Mutations in an antibody Fv against a Rhodobacterales cobalamin biosynthesis protein

Target sequence: MSDQTVILGMGFKSDAPLFALENAARAACDTTGLVPDVIATLTSKVGHPPFIALAEKLNARIIALAPDDIRGVPTPTASQRIQALFGTGSVAEAVAIAAIPGATLQESRKVSTDNTTTATATAALALAPRKTDK

Starting heavy (HC) and light (LC) chains, each numbered sequentially: VH: QVQLVESGGGLVKPGGSLRLSCAASGFTFSNYEMSWVRQAPGKGLEWVGRIRSKQFGYTTDYAAPVKGRFTFSRDDSKNTLYLQMSSLKTEDTALYYCTTIDKIIREIDGLREYWGQGTLVTVSS VL: DIQMTQSPSSLSASVGDRVTITCRASQSVGSDLNWYQQKPGKAPKFLIYAADNLAGGVPSRFRGSGSGTDFTLTISSLQPEDFATYYCQQSLSSPYTFGQGTKVEIK

Predicted complex (target, then binder):
Amino acid sequence: MSDQTVILGMGFKSDAPLFALENAARAACDTTGLVPDVIATLTSKVGHPPFIALAEKLNARIIALAPDDIRGVPTPTASQRIQALFGTGSVAEAVAIAAIPGATLQESRKVSTDNTTTATATAALALAPRKTDK
Amino acid sequence: QVQLVESGGGLVKPGGSLRLSCAASGFTFSNYEMSWVRQAPGKGLEWVGRIRSKQFGYTTDYAAPVKGRFTFSRDDSKNTLYLQMSSLKTEDTALYYCTTIDKIIREIDGLREYWGQGTLVTVSS
Amino acid sequence: DIQMTQSPSSLSASVGDRVTITCRASQSVGSDLNWYQQKPGKAPKFLIYAADNLAGGVPSRFRGSGSGTDFTLTISSLQPEDFATYYCQQSLSSPYTFGQGTKVEIK
């Protein structure tokens, strides 16, 4: 896939620590060995300092998605709470798909393994053609 | 470097039509959602609607007072956004701005939103 | 449609004052709330997004806070260039409605 952009989509709680984001990102990337070019999340989450730190570590550019950008995006995994809030089944999957024209999901939602009983970070991976810009 | 320049405003009688343009430069226009916001003289800001990028199928949303009378379109090859207005009313009198938000965060200190200077539409007998 | 109500409609303040403007949504918008500054004869300027994030190039004396239905814009030490009208806007779902504005005037 030499001519594609790798997109890491993330959803996380407002108090998620960097290691939770890192673990979710690693879980999403390890099965394919792909390295993200882009990391994407909601506009409301994009200012979270651990998320910014992860983007710097990955040398990935950040793309912010508004709630209306992900509303109605079909996702293979689903959360009743996320469906009620955002009109999609998974923030991580939806932002990965919506970040760049032509993006298709490669890895469905992965959850941080370092969490307590409640997941604090999720990640998904999508690929987009680099030649979508006109 | 980003510029948005509105044009096409003027005086029109109630029931008339007018087409506004917004010429864009300094960014990859086809990737950006575009919006119209208006401001009646001495009044506040009113969201008019938006047209999504090619990725989102160029879908449109309009505020209730203009639905059915205003139509947005865009020509990505010309980097131009259009607002076709019909059945104009005196309450449509306003300065019309086009705007877009830059959702890509790289070496910047936060999101940026770009606005044109506006074009005045006056609907009067 | 989500209605946005600002308070106060206007206020008078002196340079150096701490200024607080509030915005209430008719239903929860989570953190999807923007603030804008507008000076007479100028286009609005994007000030704060997602309730508490400074837009690019905005000075740190501006601060946003709140979530759900109640939001606040604070200017910690008012400067001469801050005399303007301020608008909130919800960005959760279209139509992206604005508040009616709060005019900050020199005392």
């Amino acid at each position: 896939m030499s001519d594609q952009t790798v997109i890491l989509g993330m959803g996380f709680k407002s108090d998620a620590p960097l290691f939770a984001l890192e673990n979710a990102a690693r879980a999403a990337c390890d099965t394919t060995g792909l390295v993200p070019d882009v990391i994407a999340t909601l506009t409301s989450k994009v200012g979270h300092p651990p998320f910014i730190a992860l983007a710097e570590k990955l040398n990935a550019r950040i793309i912010a998605l508004a709630p209306d950008d992900i509303r109605g995006v079909p996702t293979p995994t689903a959360s009743q709470r996320i469906q009620a809030l955002f009109g999609t089944g998974s923030v991580a999957e939806a932002v990965a798909i919506a970040a760049i024209p032509g993006a298709t999901l490669q890895e469905s939602r992965k959850v941080s393994t370092d969490n307590t009983t409640t997941a604090t970070a999720t990640a998904a991976l999508a690929l987009a053609p680099r030649k979508t810009d006109k | 470097q980003v510029q948005l320049v509105e044009s096409g405003g003027g005086l029109v009688k109630p029931g008339g039509s007018l087409r506004l343009s917004c010429a864009a430069s300094g960014f990859t226009f086809s990737n950006y959602e575009m919006s119209w916001v208006r401001q009646a003289p001495g009044k506040g800001l009113e969201w008019v609607g938006r047209i999504r990028s090619k990725q989102f199928g160029y879908t449109t949303d309009y505020a209730a007072p203009v639905k059915g009378r205003f139509t947005f379109s865009r020509d990505d090859s010309k980097n131009t956004l259009y607002l076709q207005m019909s059945s104009l009313k005196t309450e449509d009198t306003a300065l019309y701005y086009c705007t877009t938000i830059d959702k890509i965060i790289r070496e910047i200190d936060g999101l940026r939103e770009y606005w044109g200077q506006g074009t005045l539409v006056t609907v009067s007998s | 449609d989500i209605q946005m109500t600002q308070s106060p409609s206007s206020l008078s303040a002196s340079v150096g004052d701490r200024v607080t403007i509030t915005c209430r949504a008719s239903q929860s918008v989570g953190s999807d709330l923007n603030w804008y500054q507008q000076k007479p004869g100028k286009a609005p300027k994007f000030l704060i997004y997602a309730a508490d994030n400074l837009a690019g190039g905005v000075p740190s004396r501006f601060r946003g806070s709140g979530s759900g239905t109640d939001f606040t814009l604070t200017i910690s030490s008012l400067q001469p260039e801050d005399f303007a009208t301020y608008y909130c806007q919800q960005s959760l779902s279209s139509p992206y409605t604005f508040g009616q504005g709060t005019k900050v005037e020199i005392k």

All structures and binding effects here are computed predictions, not measurements.

1. The starting design is the first template. HC arginine 50 to leucine and HC phenylalanine 56 to proline alter two CDR-H2 residues: Arg50 forms a salt bridge with target Asp68, and Phe56 rests against target Asp69. Predicted engagement is reduced, and the mutant has no reliable placement. Leucine cannot pair with an acid and proline constrains the backbone, so either could be responsible.

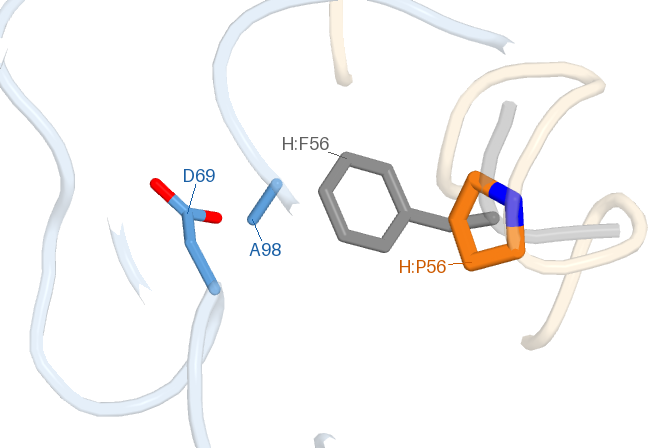
HC phenylalanine 56 to proline near target Asp69 and Ala98, with the old side chain gray, the new one orange and target residues blue. Here and below, any dashes link polar atoms that lie close in one sampled model; the text follows the consensus of the predictions, so the two can differ.

2. LC alanine 50 to serine changes a CDR-L2 contact with target Ser44, while LC serine 94 to lysine changes a CDR-L3 residue hydrogen-bonded to the target Asp68 backbone. The modelled interface is plausibly less stable. Its geometry is uncertain, leaving the two effects unresolved.

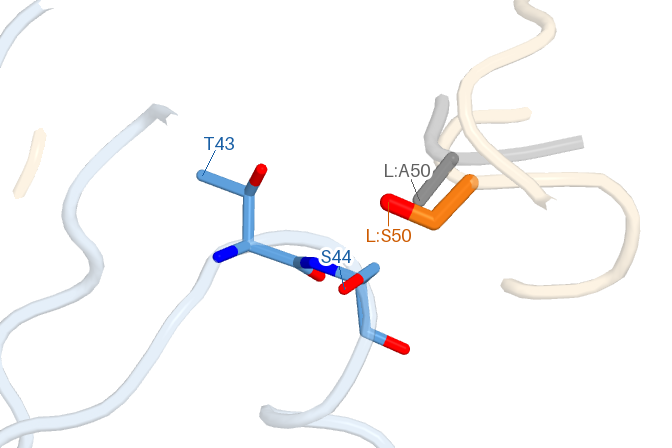
LC alanine 50 to serine, with target Thr43 and Ser44.

3. HC glutamine 55 to phenylalanine accompanies LC leucine 92 to phenylalanine. Gln55 hydrogen-bonds to the target Ala98 backbone and touches Ile100 and Pro101; Leu92 lies against target Pro67 and bonds through its backbone to Arg71. Predicted engagement likely fades, with no dependable pose. The rings may be too bulky, and phenylalanine lacks glutamine's hydrogen-bonding amide.

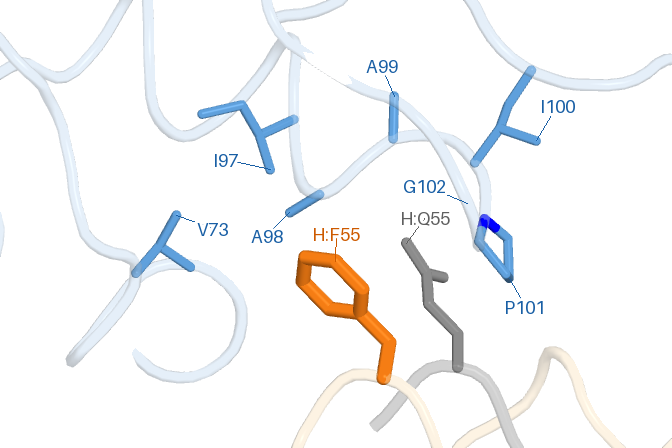
HC glutamine 55 to phenylalanine beside target Ile97, Ala98, Ile100 and Pro101.

4. HC arginine 52 to phenylalanine is paired with LC tyrosine 49 to proline. Arg52 hydrogen-bonds to the target Asp68 backbone, and framework Tyr49 leans on target Thr43. This mutant is a weaker predicted binder than the template and cannot be placed with confidence. Losing the hydrogen-bond donor or distorting the framework could each account for it.

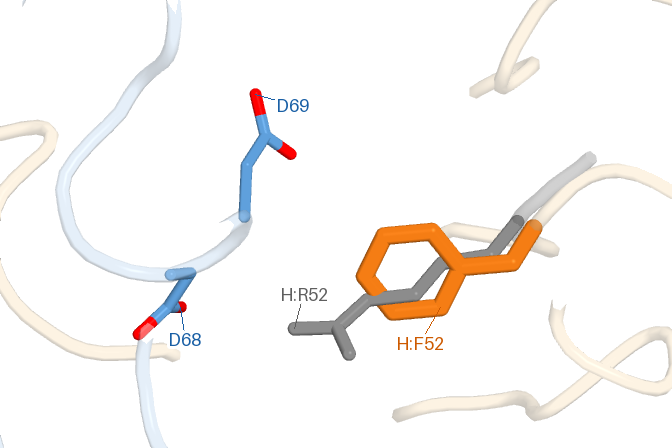
HC arginine 52 to phenylalanine, overlaid on the earlier design's pose, with target Asp68 and Asp69.

5. HC arginine 52 to glutamate tests the residue bonded to target Asp68 on its own. Per the model, binding moves downward, and the pose is unsettled. Glutamate probably suits this site poorly because it cannot donate that hydrogen bond and brings negative charge toward an acid.

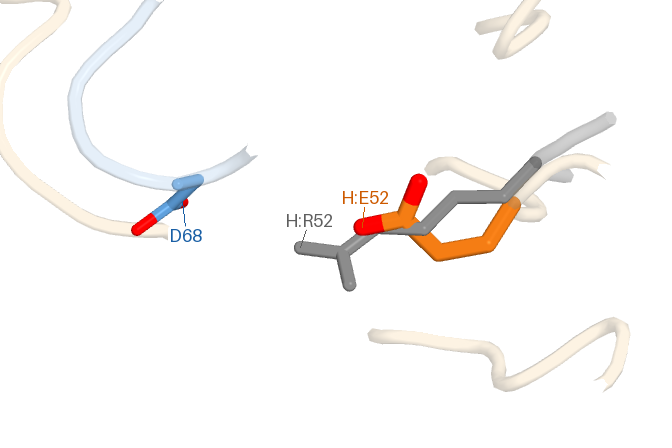
HC arginine 52 to glutamate, with target Asp68.

6. HC serine 30 to arginine alters a CDR-H1 position with no consistent target contact. The mutation renders the Fv less potent in predicted binding. No trustworthy pose emerges, and the contacts offer no explanation.

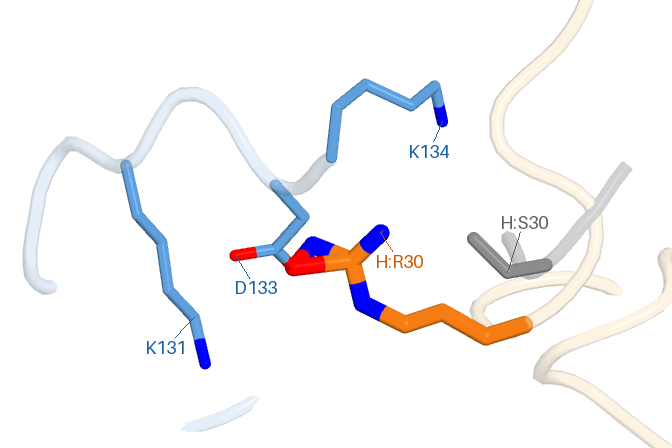
HC serine 30 to arginine near target Lys131, Asp133 and Lys134.

7. LC serine 93 to proline replaces a CDR-L3 residue that only grazes target Asp68 and Arg71. Computed engagement falls below the template's, with the Fv's position left uncertain. Proline may bend a loop whose neighboring residues, LC Leu92 and Ser94, bond to the target.

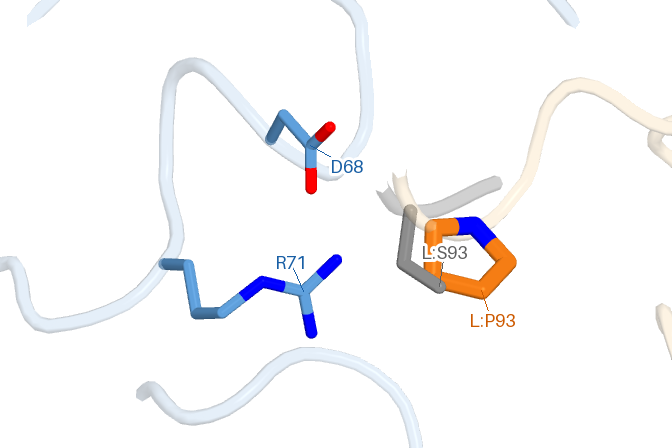
LC serine 93 to proline, with target Asp68 and Arg71.

8. HC serine 30 to glutamine comes with LC asparagine 53 to threonine. Ser30 has no lasting contact, and Asn53 in CDR-L2 just brushes target Gly47. The predicted interface is plausibly less stable and poorly defined. Such faint original contacts do not explain the loss.

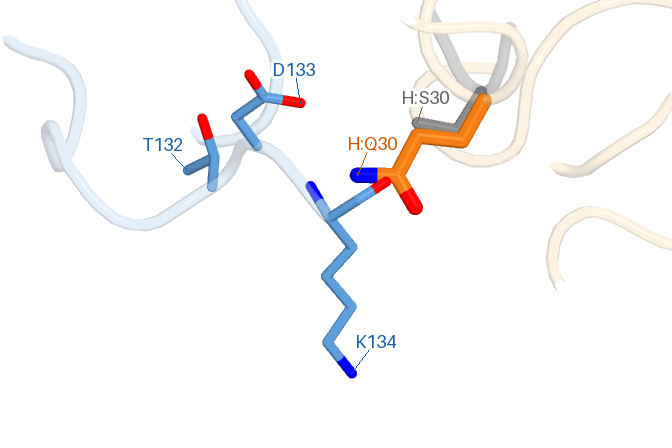
HC serine 30 to glutamine, overlaid on the earlier design's pose, with target Thr132, Asp133 and Lys134.

9. HC asparagine 31 to aspartate changes another CDR-H1 residue without a regular target partner. Predicted engagement intensifies greatly, and this mutant becomes the template. Asp31 forms a salt bridge with target Lys131, and LC Tyr49 picks up target Val46. The charge pair may help settle this design's pose, though it need not explain the whole gain.

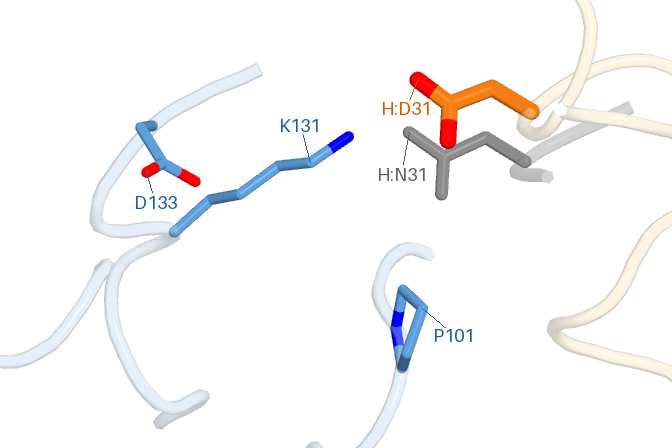
HC asparagine 31 to aspartate, with target Pro101, Lys131 and Asp133.

10. HC glutamate 33 to arginine reverses a CDR-H1 charge lying close to the similarly charged target Asp69. The mutant is a stronger predicted binder and is carried forward. Arg33 bridges both target Asp68 and Asp69, probably turning repulsion into attraction. HC Arg50 now also packs against Asp68, and HC Arg52 and Gln55 gain hydrogen bonds to the backbones of target Arg71 and Ile97, respectively. HC Phe56 leaves Asp69, and LC Tyr49 leaves Val46.

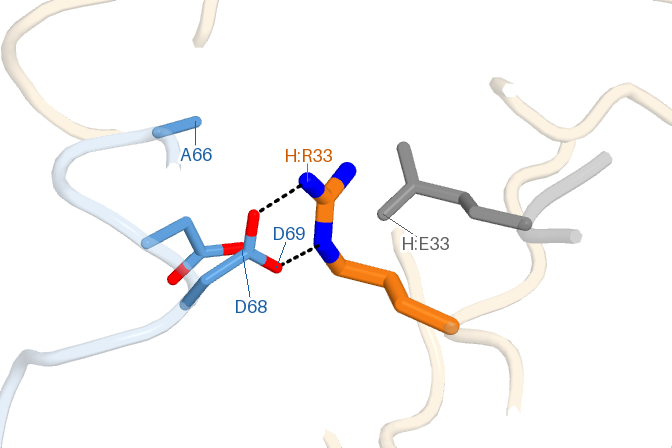
HC glutamate 33 to arginine, with target Ala66, Asp68 and Asp69.

11. HC arginine 33 to lysine is combined with HC isoleucine 105 to leucine. Arg33 pairs with the two target aspartates; Ile105 in CDR-H3 touches target Val46 and Ile62 and bonds backbone to backbone with the latter. Modelled binding moves upward, and both mutations enter the template. Lys33 keeps both salt bridges, and Leu105 keeps the Ile62 contacts but not Val46. HC Ile104 reaches target Arg61, HC Phe56 loses target Val73, and HC Asp61 comes near the like-charged Asp68. A subtly better fit is possible, but neither mutation can be credited alone.

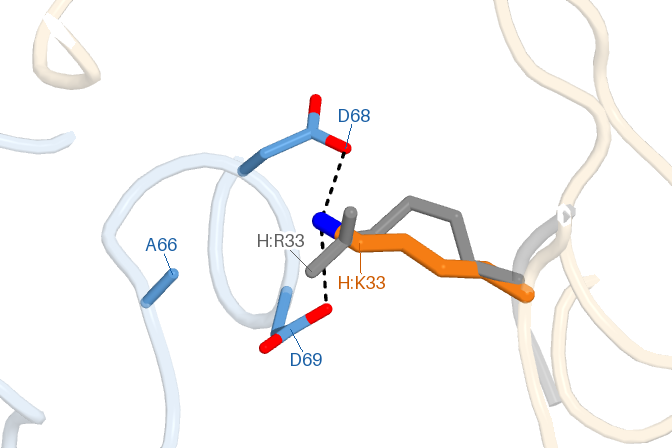
HC arginine 33 to lysine, with target Ala66, Asp68 and Asp69.

12. HC aspartate 31 to asparagine restores the original residue where Asp31 touches target Pro101 and pairs with Lys131. This leaves the Fv neither more nor less potent in predicted binding, so the template keeps aspartate. Asn31 retains Pro101 without the salt bridge, and HC Thr28 gains a hydrogen bond to the target Lys134 backbone. The bridge seems dispensable here, perhaps because the interface is now better anchored elsewhere.

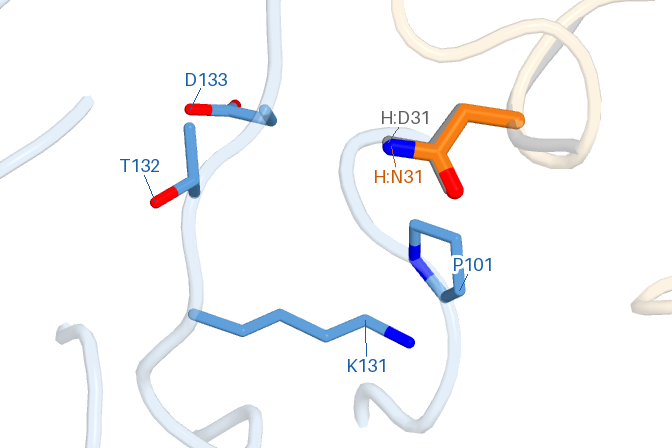
HC aspartate 31 to asparagine, with target Pro101 and Lys131.

13. LC tyrosine 96 to isoleucine replaces a CDR-L3 side chain that both packs against and hydrogen-bonds to target Asp68. Predicted engagement is sharply reduced, and no credible pose remains. Isoleucine offers neither the hydroxyl nor the flat ring, which together probably help hold that aspartate.

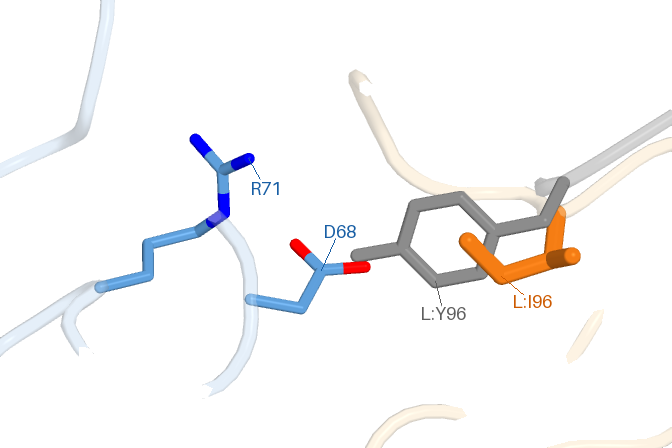
LC tyrosine 96 to isoleucine, with target Asp68 and Arg71.

14. HC isoleucine 104 to glutamate joins LC glycine 30 to leucine. Ile104 in CDR-H3 lies against target Arg61, while Gly30 in CDR-L1 has no persistent contact. The computed interface is plausibly more stable, and the template adopts both. Glu104 keeps the packing and adds a salt bridge to Arg61, while Leu30 reaches target Phe86. Charge pairing and added hydrophobic contact may both contribute, in unknown shares.

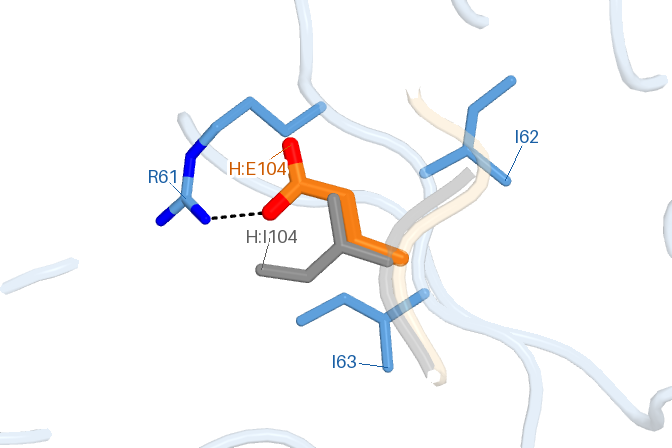
HC isoleucine 104 to glutamate, with target Arg61, Ile62 and Ile63.

15. HC aspartate 31 to tyrosine accompanies LC tyrosine 49 to phenylalanine. Asp31 contacts target Pro101 and Lys131, and Tyr49 contacts target Thr43. Predicted engagement likely remains steady, and the template is unchanged. Tyr31 keeps only Pro101, Phe49 touches both Thr43 and Val46, and HC Lys103 loses its packing with target Ile63. The salt bridge again looks optional, as does the Tyr49 hydroxyl, although opposing effects could cancel.

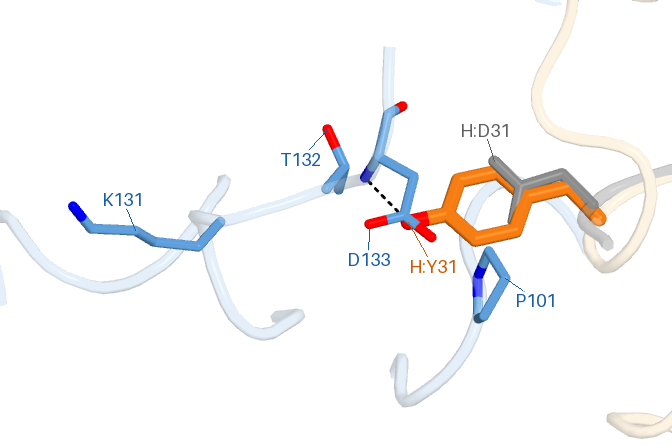
HC aspartate 31 to tyrosine, with target Pro101 and Lys131.

16. HC arginine 52 to tryptophan is made with LC tyrosine 49 to tryptophan. Arg52 bonds to the backbones of target Asp68 and Arg71, and Tyr49 rests on target Thr43. The mutant is a much weaker predicted binder. Trp52 packs against Asp68 and Asp69 without those bonds, and Trp49 only skims Thr43 and Val46. HC Lys33 loses its Asp68 bridge, HC Gln55 its Ile97 bond and HC Asp31 its Pro101 contact. Extra packing by HC Glu104 and Leu105 evidently fails to compensate. Disruption around Asp68 is a likely cause, but neither tryptophan is tested alone.

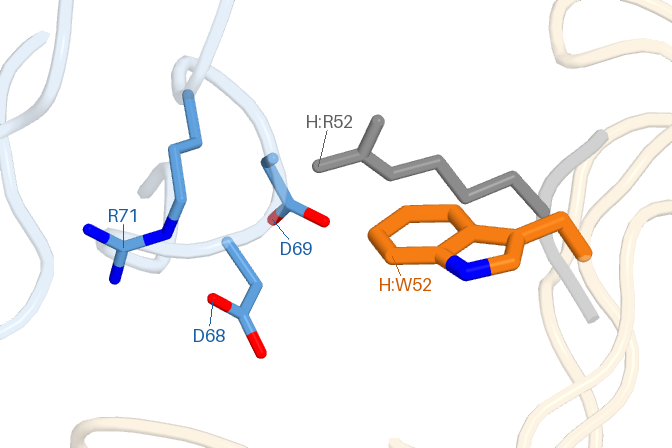
HC arginine 52 to tryptophan, with target Asp68, Asp69 and Arg71.

The best design is mutant 14, with a confidently modelled interface and far better predicted binding than the start. It carries HC Asp31, Lys33, Glu104 and Leu105, and LC Leu30.

Final sequence: VH: QVQLVESGGGLVKPGGSLRLSCAASGFTFSDYKMSWVRQAPGKGLEWVGRIRSKQFGYTTDYAAPVKGRFTFSRDDSKNTLYLQMSSLKTEDTALYYCTTIDKELREIDGLREYWGQGTLVTVSS VL: DIQMTQSPSSLSASVGDRVTITCRASQSVLSDLNWYQQKPGKAPKFLIYAADNLAGGVPSRFRGSGSGTDFTLTISSLQPEDFATYYCQQSLSSPYTFGQGTKVEIK

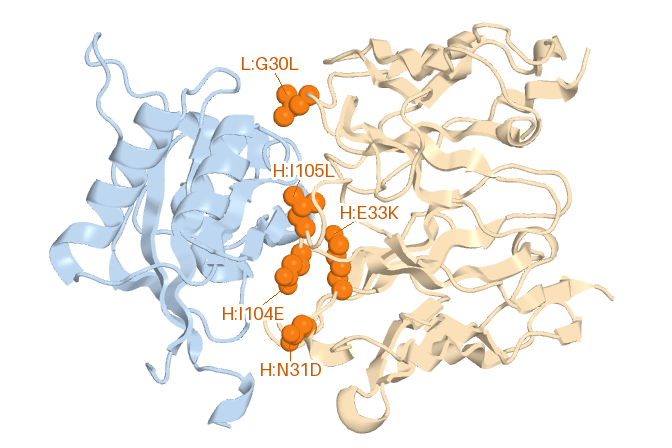
The final complex, with the target pale blue, the binder pale orange and side chains that differ from the start as orange spheres.

The predictions favor surrounding target Asp68 and Asp69 with positive charges and hydrogen-bond donors: lysine or arginine at HC 33, arginine at HC 50 and 52, and tyrosine at LC 96. They also favor a CDR-H3 whose Lys103 and Leu105 pair backbones with target Ala64 and Ile62. Glutamate at HC 104 facing target Arg61 and leucine at LC 30 facing Phe86 are supported as a pair. LC Leu92 covers target Pro67, and HC Gln55 bonds to the Ile97 backbone. Aspartate at HC 31 helps early but later appears replaceable.

The predictions disfavor acids at HC 33 or 52, isoleucine at LC 96, proline at LC 93 and arginine at HC 30. Large rings at HC 52 or 55, and prolines at HC 56 or LC 49, also warrant caution, though that evidence comes only from double mutants.